A nanobody against the RelE toxin

We start with a nanobody that lies across the helices and a neighbouring strand of its target, the bacterial addiction module toxin RelE.

The target sequence: MGYKLDFSEESLSKLESLGQSDAKRLRQIFMKILSLRRNPFPSDSKKLQNFNYKGLSGYRADQGEYRIIYAVDEDNKQVLIGKILNRNEDYKELKR

The starting nanobody: QVQLVESGGGLVQPGGSLRLSCAASGFNIRKAMMNWVRQPPGKGLEWVSAISIKGDNTYYADSVEGRFTIIRDNDKKMVYLQMTSLKTEDTAVYYCARVIARTSDDDSNPFDPEGQGTQVTVSS

Co-folded model of the target and the binder:
């Protein structure tokens, strides 16, 4: 049983720009996102406190220096990819 | 209904060539990053190749770089994978897949429809 993927406009734009600047990392990120279809809670995932995406709890998982921010909609069996950030980027929305 | 229909697989000898086709319908291919993924026998999906939305950039897994070429034809709604110098480790079922943002409030459109795939067998 697998989850369907859903990509935000922001995450798609990031995938496009990352392909231009760091194509090898794009491959690794895409493979990581594909793995979330089978298991949205890998051992490196962490639940985000004070994070809300489309009314759902948020999670993060890392791939190299990049962090995938996503939500899991268990009722509809979807993984909602919200952001892909460099690990050093500021998470202003985390306080909210 | 989103559909991705793969074809062009077959049995080839090592060193051979094949061209896979993916016919896309039911979504705006011009808004999608298109991909090939494969499932080797007894293993999970492996990412193979991607092509940017505009088609100006192509990306490949290390194991296929220099041997495979991804091509898109937005007018015909087709994606291709030109494979050369095939190796036995390329044996797999190949699927095309889309990465597309949800751009509307229509929750009935799945992002990730699954085609039947096309079998590539590389054997001497």
């Amino acid at each position: 049983m697998g989850y369907k993927l859903d990509f935000s406009e922001e995450s798609l734009s990031k995938l496009e720009s990352l392909g231009q600047s760091d194509a090898k990392r794009l491959r690794q990120i895409f493979m990581k996102i594909l793995s979330l279809r089978r298991n949205p809670f890998p051992s490196d995932s962490k639940k985000l406190q004070n994070f809300n995406y489309k009314g759902l709890s948020g999670y993060r998982a890392d791939q190299g220096e990049y962090r995938i921010i996503y939500a899991v909609d268990e009722d509809n069996k979807q993984v909602l990819i919200g952001k892909i950030l460099n690990r050093n980027e500021d998470y202003k929305e985390l306080k909210r | 209904q989103v559909q991705l229909v793969e074809s062009g697989g077959g049995l080839v000898q090592p060193g051979g060539s094949l061209r896979l086709s993916c016919a896309a319908s039911g979504f705006n291919i011009r808004k999608a990053m298109m991909n090939w993924v494969r499932q080797p026998p007894g293993k999970g999906l492996e990412w193979v190749s991607a092509i940017s939305i505009k088609g100006d950039n192509t990306y490949y897994a290390d194991s296929v770089e220099g041997r495979f070429t991804i091509i898109r034809d937005n007018d015909k709604k087709m994606v291709y994978l030109q494979m050369t110098s095939l190796k036995t480790e390329d044996t797999a079922v190949y699927y095309c897949a889309r990465v597309i943002a949800r751009t509307s409030d229509d929750d009935s459109n799945p992002f990730d429809p699954e085609g039947q795939g096309t079998q590539v067998t590389v054997s001497s």

Numbering runs sequentially along each chain, without an antibody scheme. The binder's Met33, Trp47, Ile53 and Tyr59 cover the largely helical stretch from target Leu12 to Phe30. Its long third loop meets the strand, where binder Arg102 pairs backbone to backbone with target Phe7. Every structure and binding change here is a computer's prediction, not a laboratory observation. Each variant is compared with its parent, the best design so far.

We first change methionine 33 to serine, at a position resting against the target's Leu15 and Glu16. The variant is predicted to bind more weakly. It cannot be placed reliably on the target, perhaps because serine leaves a nonpolar space unfilled. Methionine stays.

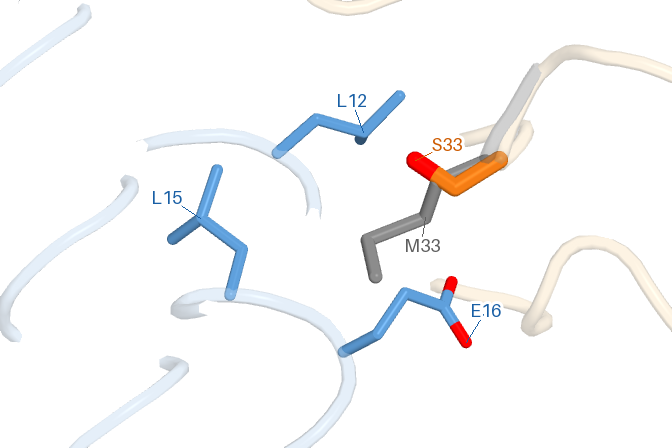
Methionine 33 to serine, laid onto the parent's pose by target Leu12, Leu15 and Glu16, with the old side chain gray, the new orange and target residues blue. In every panel, a dashed line is a polar contact in that particular model; the text counts only contacts that most of the models share.

Next comes threonine 103 to arginine. The threonine has no lasting contact with RelE. Predicted binding is about the same, and the parent stands. Arginine finds no partner either, which probably explains the indifference.

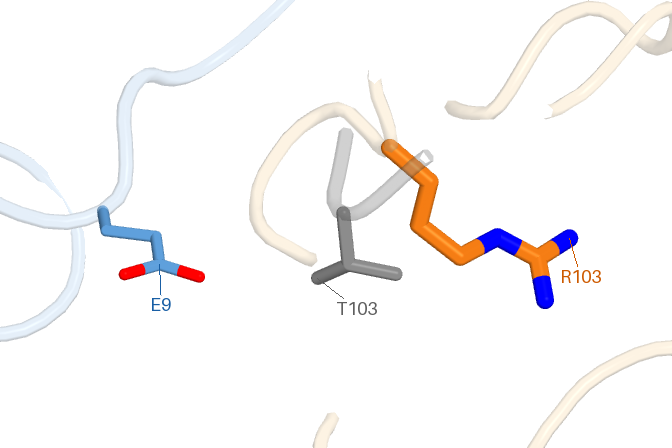
Threonine 103 to arginine, with target Glu9.

Further along the loop we change proline 110 to valine, again replacing a residue without a steady partner. The modelled interface holds level, so proline remains. Valine forms a backbone hydrogen bond with target Leu5 and lies along Leu5, Asp6 and Phe7. Evidently, new contacts need not bring a gain.

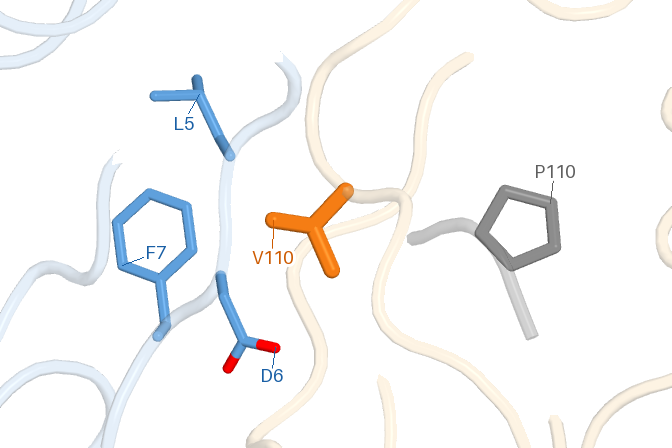
Proline 110 to valine by target Leu5, Asp6 and Phe7, with the parent laid onto the new pose.

At the same unengaged position, we try proline 110 to asparagine. This variant is predicted to bind more tightly and becomes the parent. Asparagine settles against target Leu5 and Phe7. Since valine also reaches that strand, removing proline seems insufficient; a small polar side chain may suit the strand's edge better.

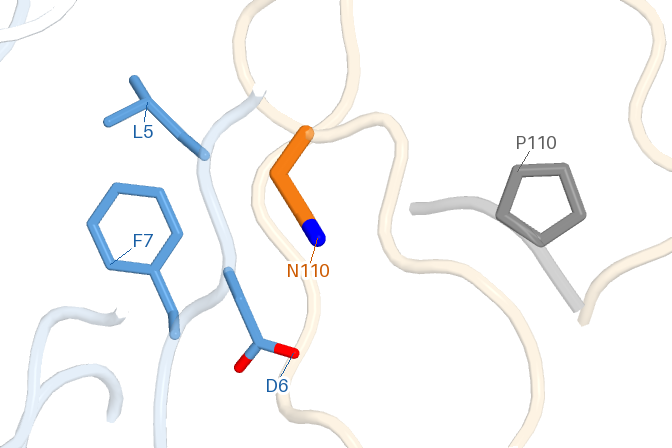
Proline 110 to asparagine by target Leu5, Asp6 and Phe7, with the parent laid onto the new pose.

Now take serine 108 to threonine, where the serine touches target Asp6. Predicted binding hardly moves, and we keep serine. Threonine only grazes target Lys4 and Leu5, while binder Trp47 picks up target Met31, possibly an even trade.

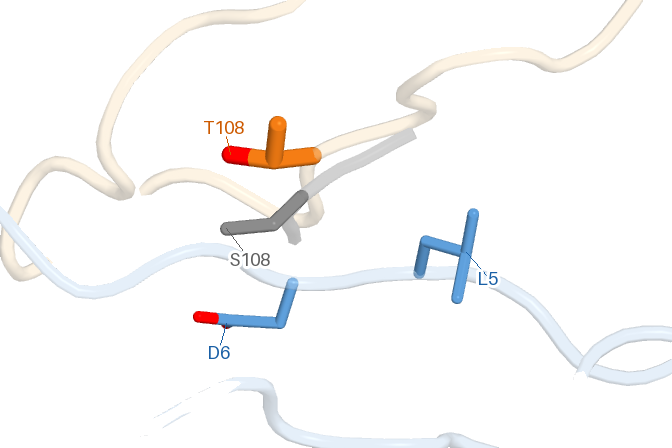
Serine 108 to threonine, with target Leu5 and Asp6.

Changing phenylalanine 111 to alanine removes a ring that lies against the target's Leu5, Phe30 and Leu34. The modelled interface is about as good as before, and the parent stays. Alanine just brushes target Leu34 and Arg37. Gains elsewhere may compensate: binder Trp47 reaches target Met31, and binder Arg102 hydrogen bonds to target Tyr53.

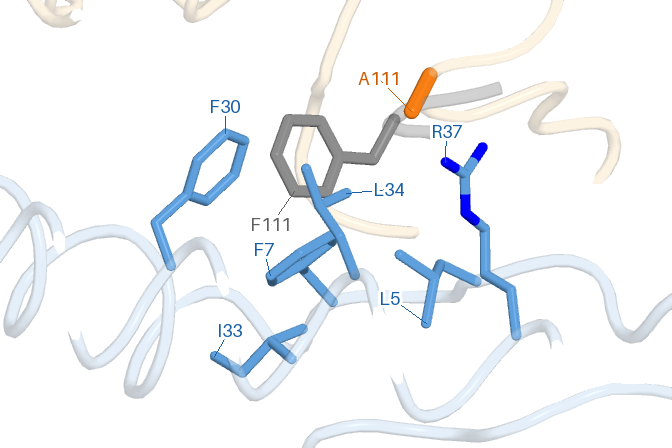
Phenylalanine 111 to alanine, with target Leu5, Phe7, Phe30, Ile33, Leu34 and Arg37.

What about valine 99 to tyrosine? The valine sits against target Phe7. The variant is predicted to bind much more weakly and is dropped. No convincing pose emerges, and a likely reason is that tyrosine's bulky ring and hydroxyl cannot fit this nonpolar spot.

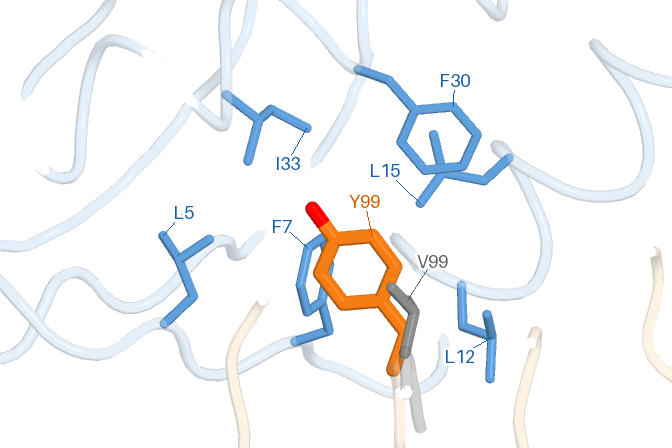
Valine 99 to tyrosine, laid onto the parent's pose among target Leu5, Phe7, Leu12, Leu15, Phe30 and Ile33.

The next variant combines aspartate 56 to glycine, threonine 103 to serine and phenylalanine 111 to glycine. The aspartate has no regular partner, the threonine skims target Glu9, and the ring covers target Leu5, Phe30 and Leu34. The modelled interface deteriorates, so none is kept. On the binder, Gly56 stays unengaged, Ser103 hydrogen bonds to target Glu9, Gly111 scarcely reaches target Arg37, and Asn110 loses target Phe7. The glycines may loosen their loops, but we cannot single out a culprit.

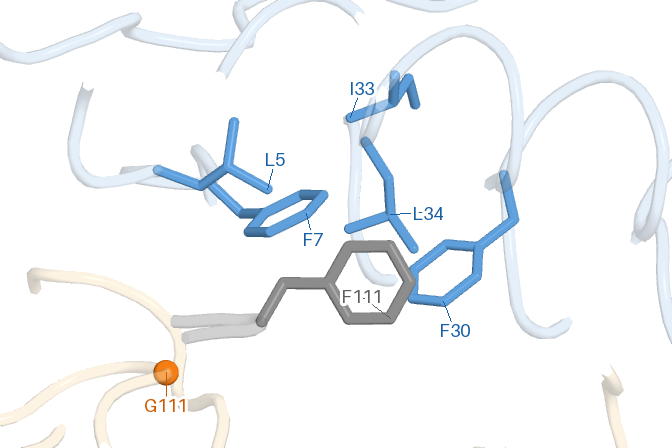
Phenylalanine 111 to glycine, with target Leu5, Phe7, Phe30, Ile33 and Leu34.

We then make threonine 103 to serine alone, starting from that faint touch on target Glu9. Predicted binding is essentially unchanged, and threonine stays. Serine holds no steady contact here, so by itself it seems unlikely to explain the previous loss.

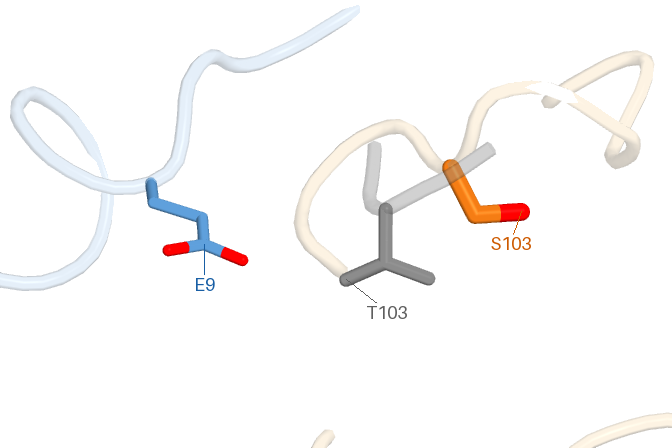
Threonine 103 to serine, with target Glu9.

Aspartate 112 to glutamate lengthens a side chain that forms a salt bridge with target Arg37. The modelled interface neither improves nor deteriorates, leaving the parent in place. Glutamate only skirts target Lys4 and Arg37, and contacts along the helices reshuffle. The bridge appears dispensable, or else is compensated.

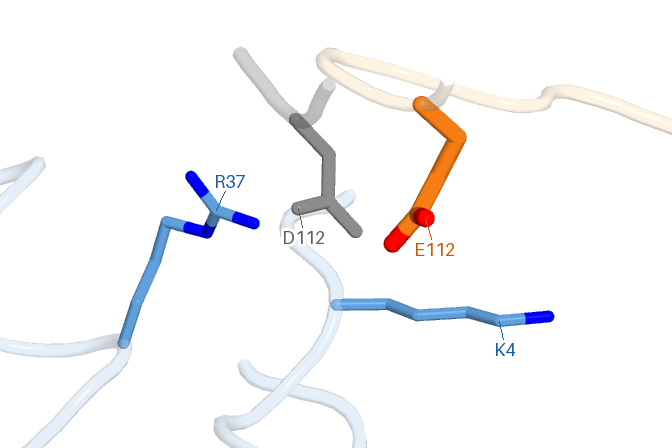
Aspartate 112 to glutamate, with target Lys4 and Arg37.

In the second loop we try asparagine 57 to serine, where the asparagine lightly brushes target Gln20. The variant is predicted to bind about as well and is not adopted. Serine makes the same glancing contact, so little seems at stake in this pose.

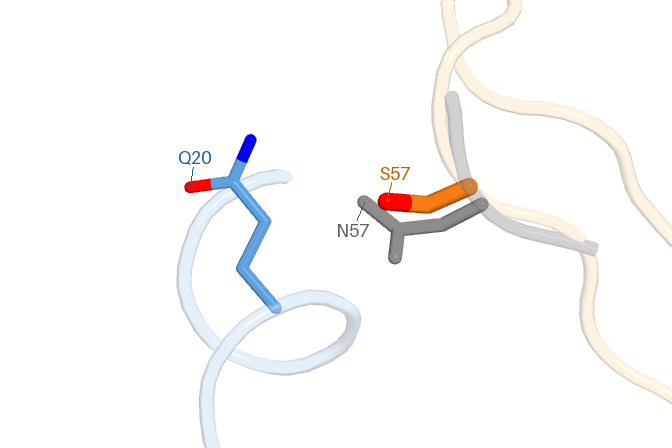
Asparagine 57 to serine, with target Gln20.

Back at the strand, we change asparagine 110 to tyrosine, replacing the side chain against target Leu5 and Phe7. Predicted binding weakens, and we keep asparagine. The variant has no dependable pose, suggesting that the ring crowds the strand.

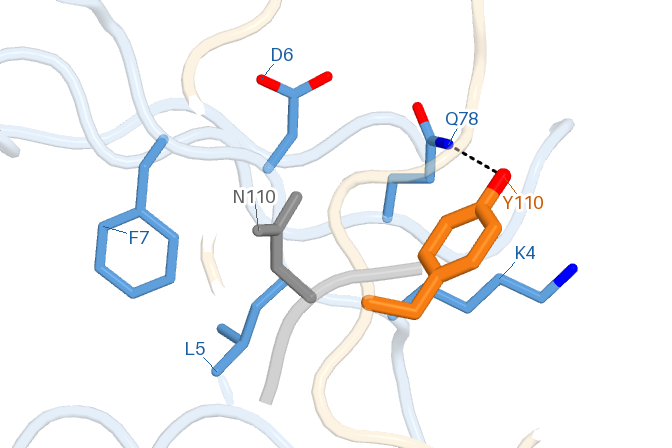
Asparagine 110 to tyrosine, with target Lys4, Leu5, Asp6, Phe7 and Gln78.

Asparagine 110 to tryptophan alters the same contact with target Leu5 and Phe7. The modelled interface deteriorates, and the parent remains. Placement is again uncertain. With proline and valine tolerated and asparagine preferred, this position seems to have limited room.

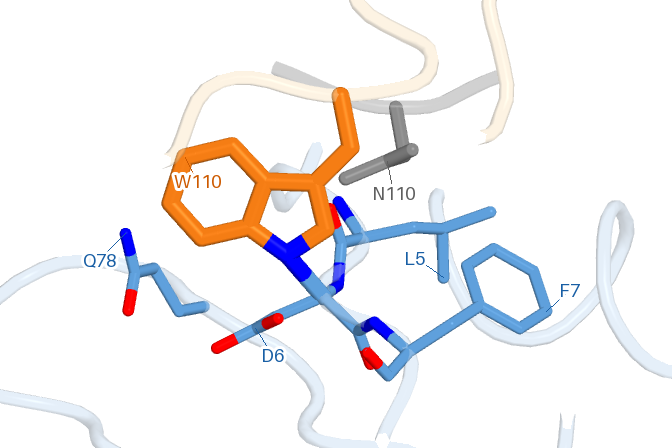
Asparagine 110 to tryptophan, with target Leu5, Asp6, Phe7 and Gln78.

Now we combine aspartate 56 to arginine, alanine 101 to proline and arginine 102 to tyrosine. The aspartate is unengaged, and the alanine touches target Glu9 and Leu12. The old arginine has a salt bridge to target Asp6 and its backbone bond to Phe7. This variant is predicted to bind much more tightly, and all three substitutions enter the parent.

The pose shifts. Binder Arg56 makes hydrogen bonds involving backbone with target Glu16 and Gln20, and binder Ser52 also bonds to Glu16. The proline retains alanine's partners. The tyrosine preserves the backbone pairing and spreads over target Asp6, Phe7, Ser8, Tyr53 and Leu80. A stiffer loop, broader packing and less negative charge near target Glu16 could all help, but we cannot divide the credit.

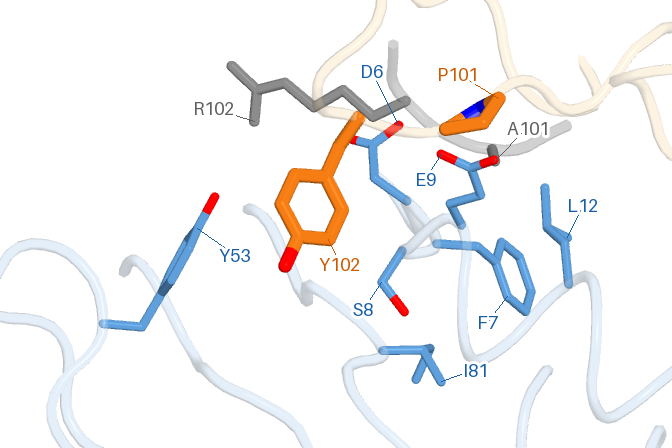
Arginine 102 to tyrosine and alanine 101 to proline, with target Asp6, Phe7, Ser8, Glu9, Leu12, Tyr53 and Ile81.

Next is lysine 54 to asparagine. This binder lysine leans on target Glu16 and makes a backbone hydrogen bond with it. The modelled interface deteriorates sharply, so lysine stays. Asparagine keeps those contacts, but binder Gly55 and Arg56 lose their backbone bonds to Glu16. Lysine may support the loop's shape, and its positive charge may favor the glutamate.

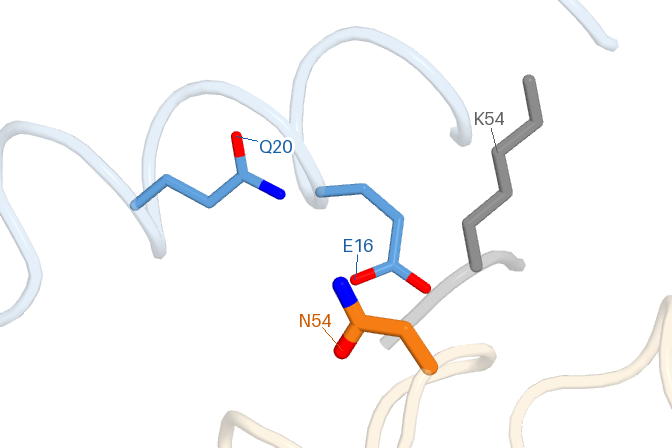
Lysine 54 to asparagine, with target Glu16 and Gln20.

Consider proline 101 to asparagine, where the proline rests on target Glu9 and Leu12. Predicted binding is far weaker, and proline is retained. Asparagine holds Glu9 but loses Leu12. Alanine and proline both reach that leucine, so a compact nonpolar residue probably fits best, perhaps helped by proline's rigidity.

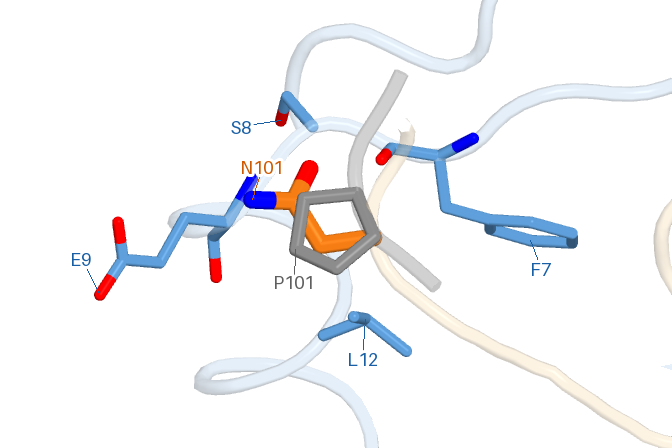
Proline 101 to asparagine, with target Phe7, Ser8, Glu9 and Leu12.

Serine 104 to aspartate changes a residue with no settled target contact. The modelled interface improves, giving us a new parent. Aspartate forms a salt bridge with the target's Lys54, and this charge pairing plausibly outweighs contacts lost elsewhere, including binder Tyr102's packing against target Phe7.

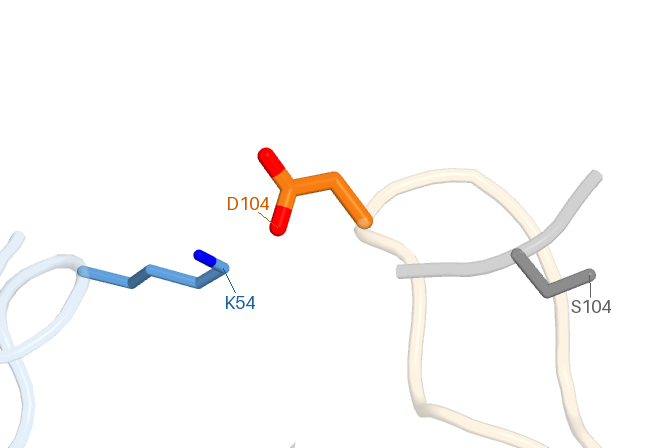
Serine 104 to aspartate by target Lys54, with the parent laid onto the new pose.

We also combine alanine 50 to glutamate, asparagine 57 to tryptophan and tyrosine 59 to leucine. The alanine touches target Phe30. The asparagine now bonds to the target backbone at Leu15, Glu16 and Gly19, while the tyrosine bonds to it at Leu15 and covers Leu15, Leu26 and Phe30. The variant is predicted to bind far more weakly and is set aside.

Tryptophan loses the bond to target Gly19, leucine touches only target Arg27 and Phe30, and glutamate puts a charge against Phe30. Binder Met33 also loses target Leu15 and Phe30. Any of these disruptions could contribute.

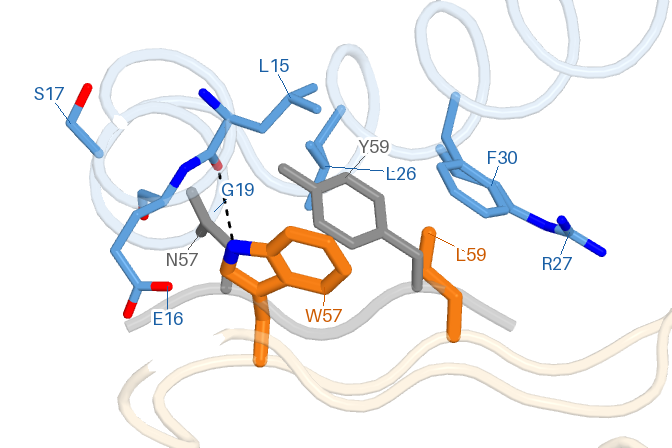
Asparagine 57 to tryptophan and tyrosine 59 to leucine, with target Leu15, Glu16, Ser17, Gly19, Leu26, Arg27 and Phe30.

The best design overall is: QVQLVESGGGLVQPGGSLRLSCAASGFNIRKAMMNWVRQPPGKGLEWVSAISIKGRNTYYADSVEGRFTIIRDNDKKMVYLQMTSLKTEDTAVYYCARVIPYTDDDDSNNFDPEGQGTQVTVSS

It carries Arg56, Pro101, Tyr102, Asp104 and Asn110. Its interface is modelled with confidence, and it is predicted to bind much more tightly than the start.

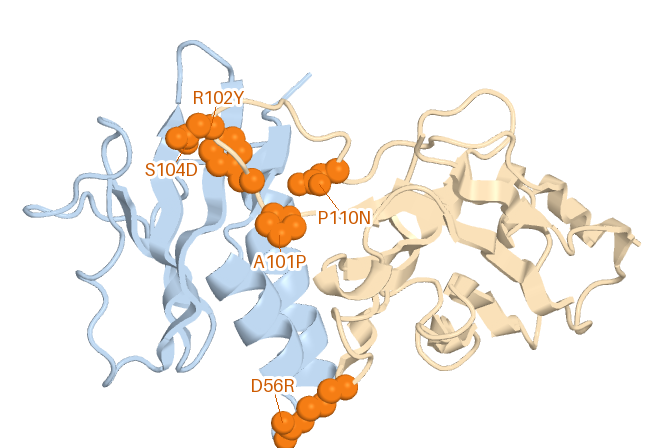
The final complex, with the target pale blue, the binder pale orange and the substituted side chains as orange spheres.

So what does RelE want from a binder? The predictions favor nonpolar cover for target Phe7, Leu12, Leu15 and Phe30, supplied by the binder's Met33, Trp47, Tyr59 and compact Val99 and Pro101. They favor a loop at binder positions 52 to 57 that surrounds target Glu16 with hydrogen bonds and keeps lysine at 54. Along the target strand, the preferred design has backbone pairing and an aromatic ring at binder 102, with a small polar side chain at 110. An acid at binder 104 meets target Lys54.

On the binder, the predictions argue against large rings at 99 or 110, serine at 33, and asparagine at 54 or 101. They also disfavor the combination with glycines at 56 and 111, and the joint replacement tried at 50, 57 and 59, although individual responsibility there remains unresolved.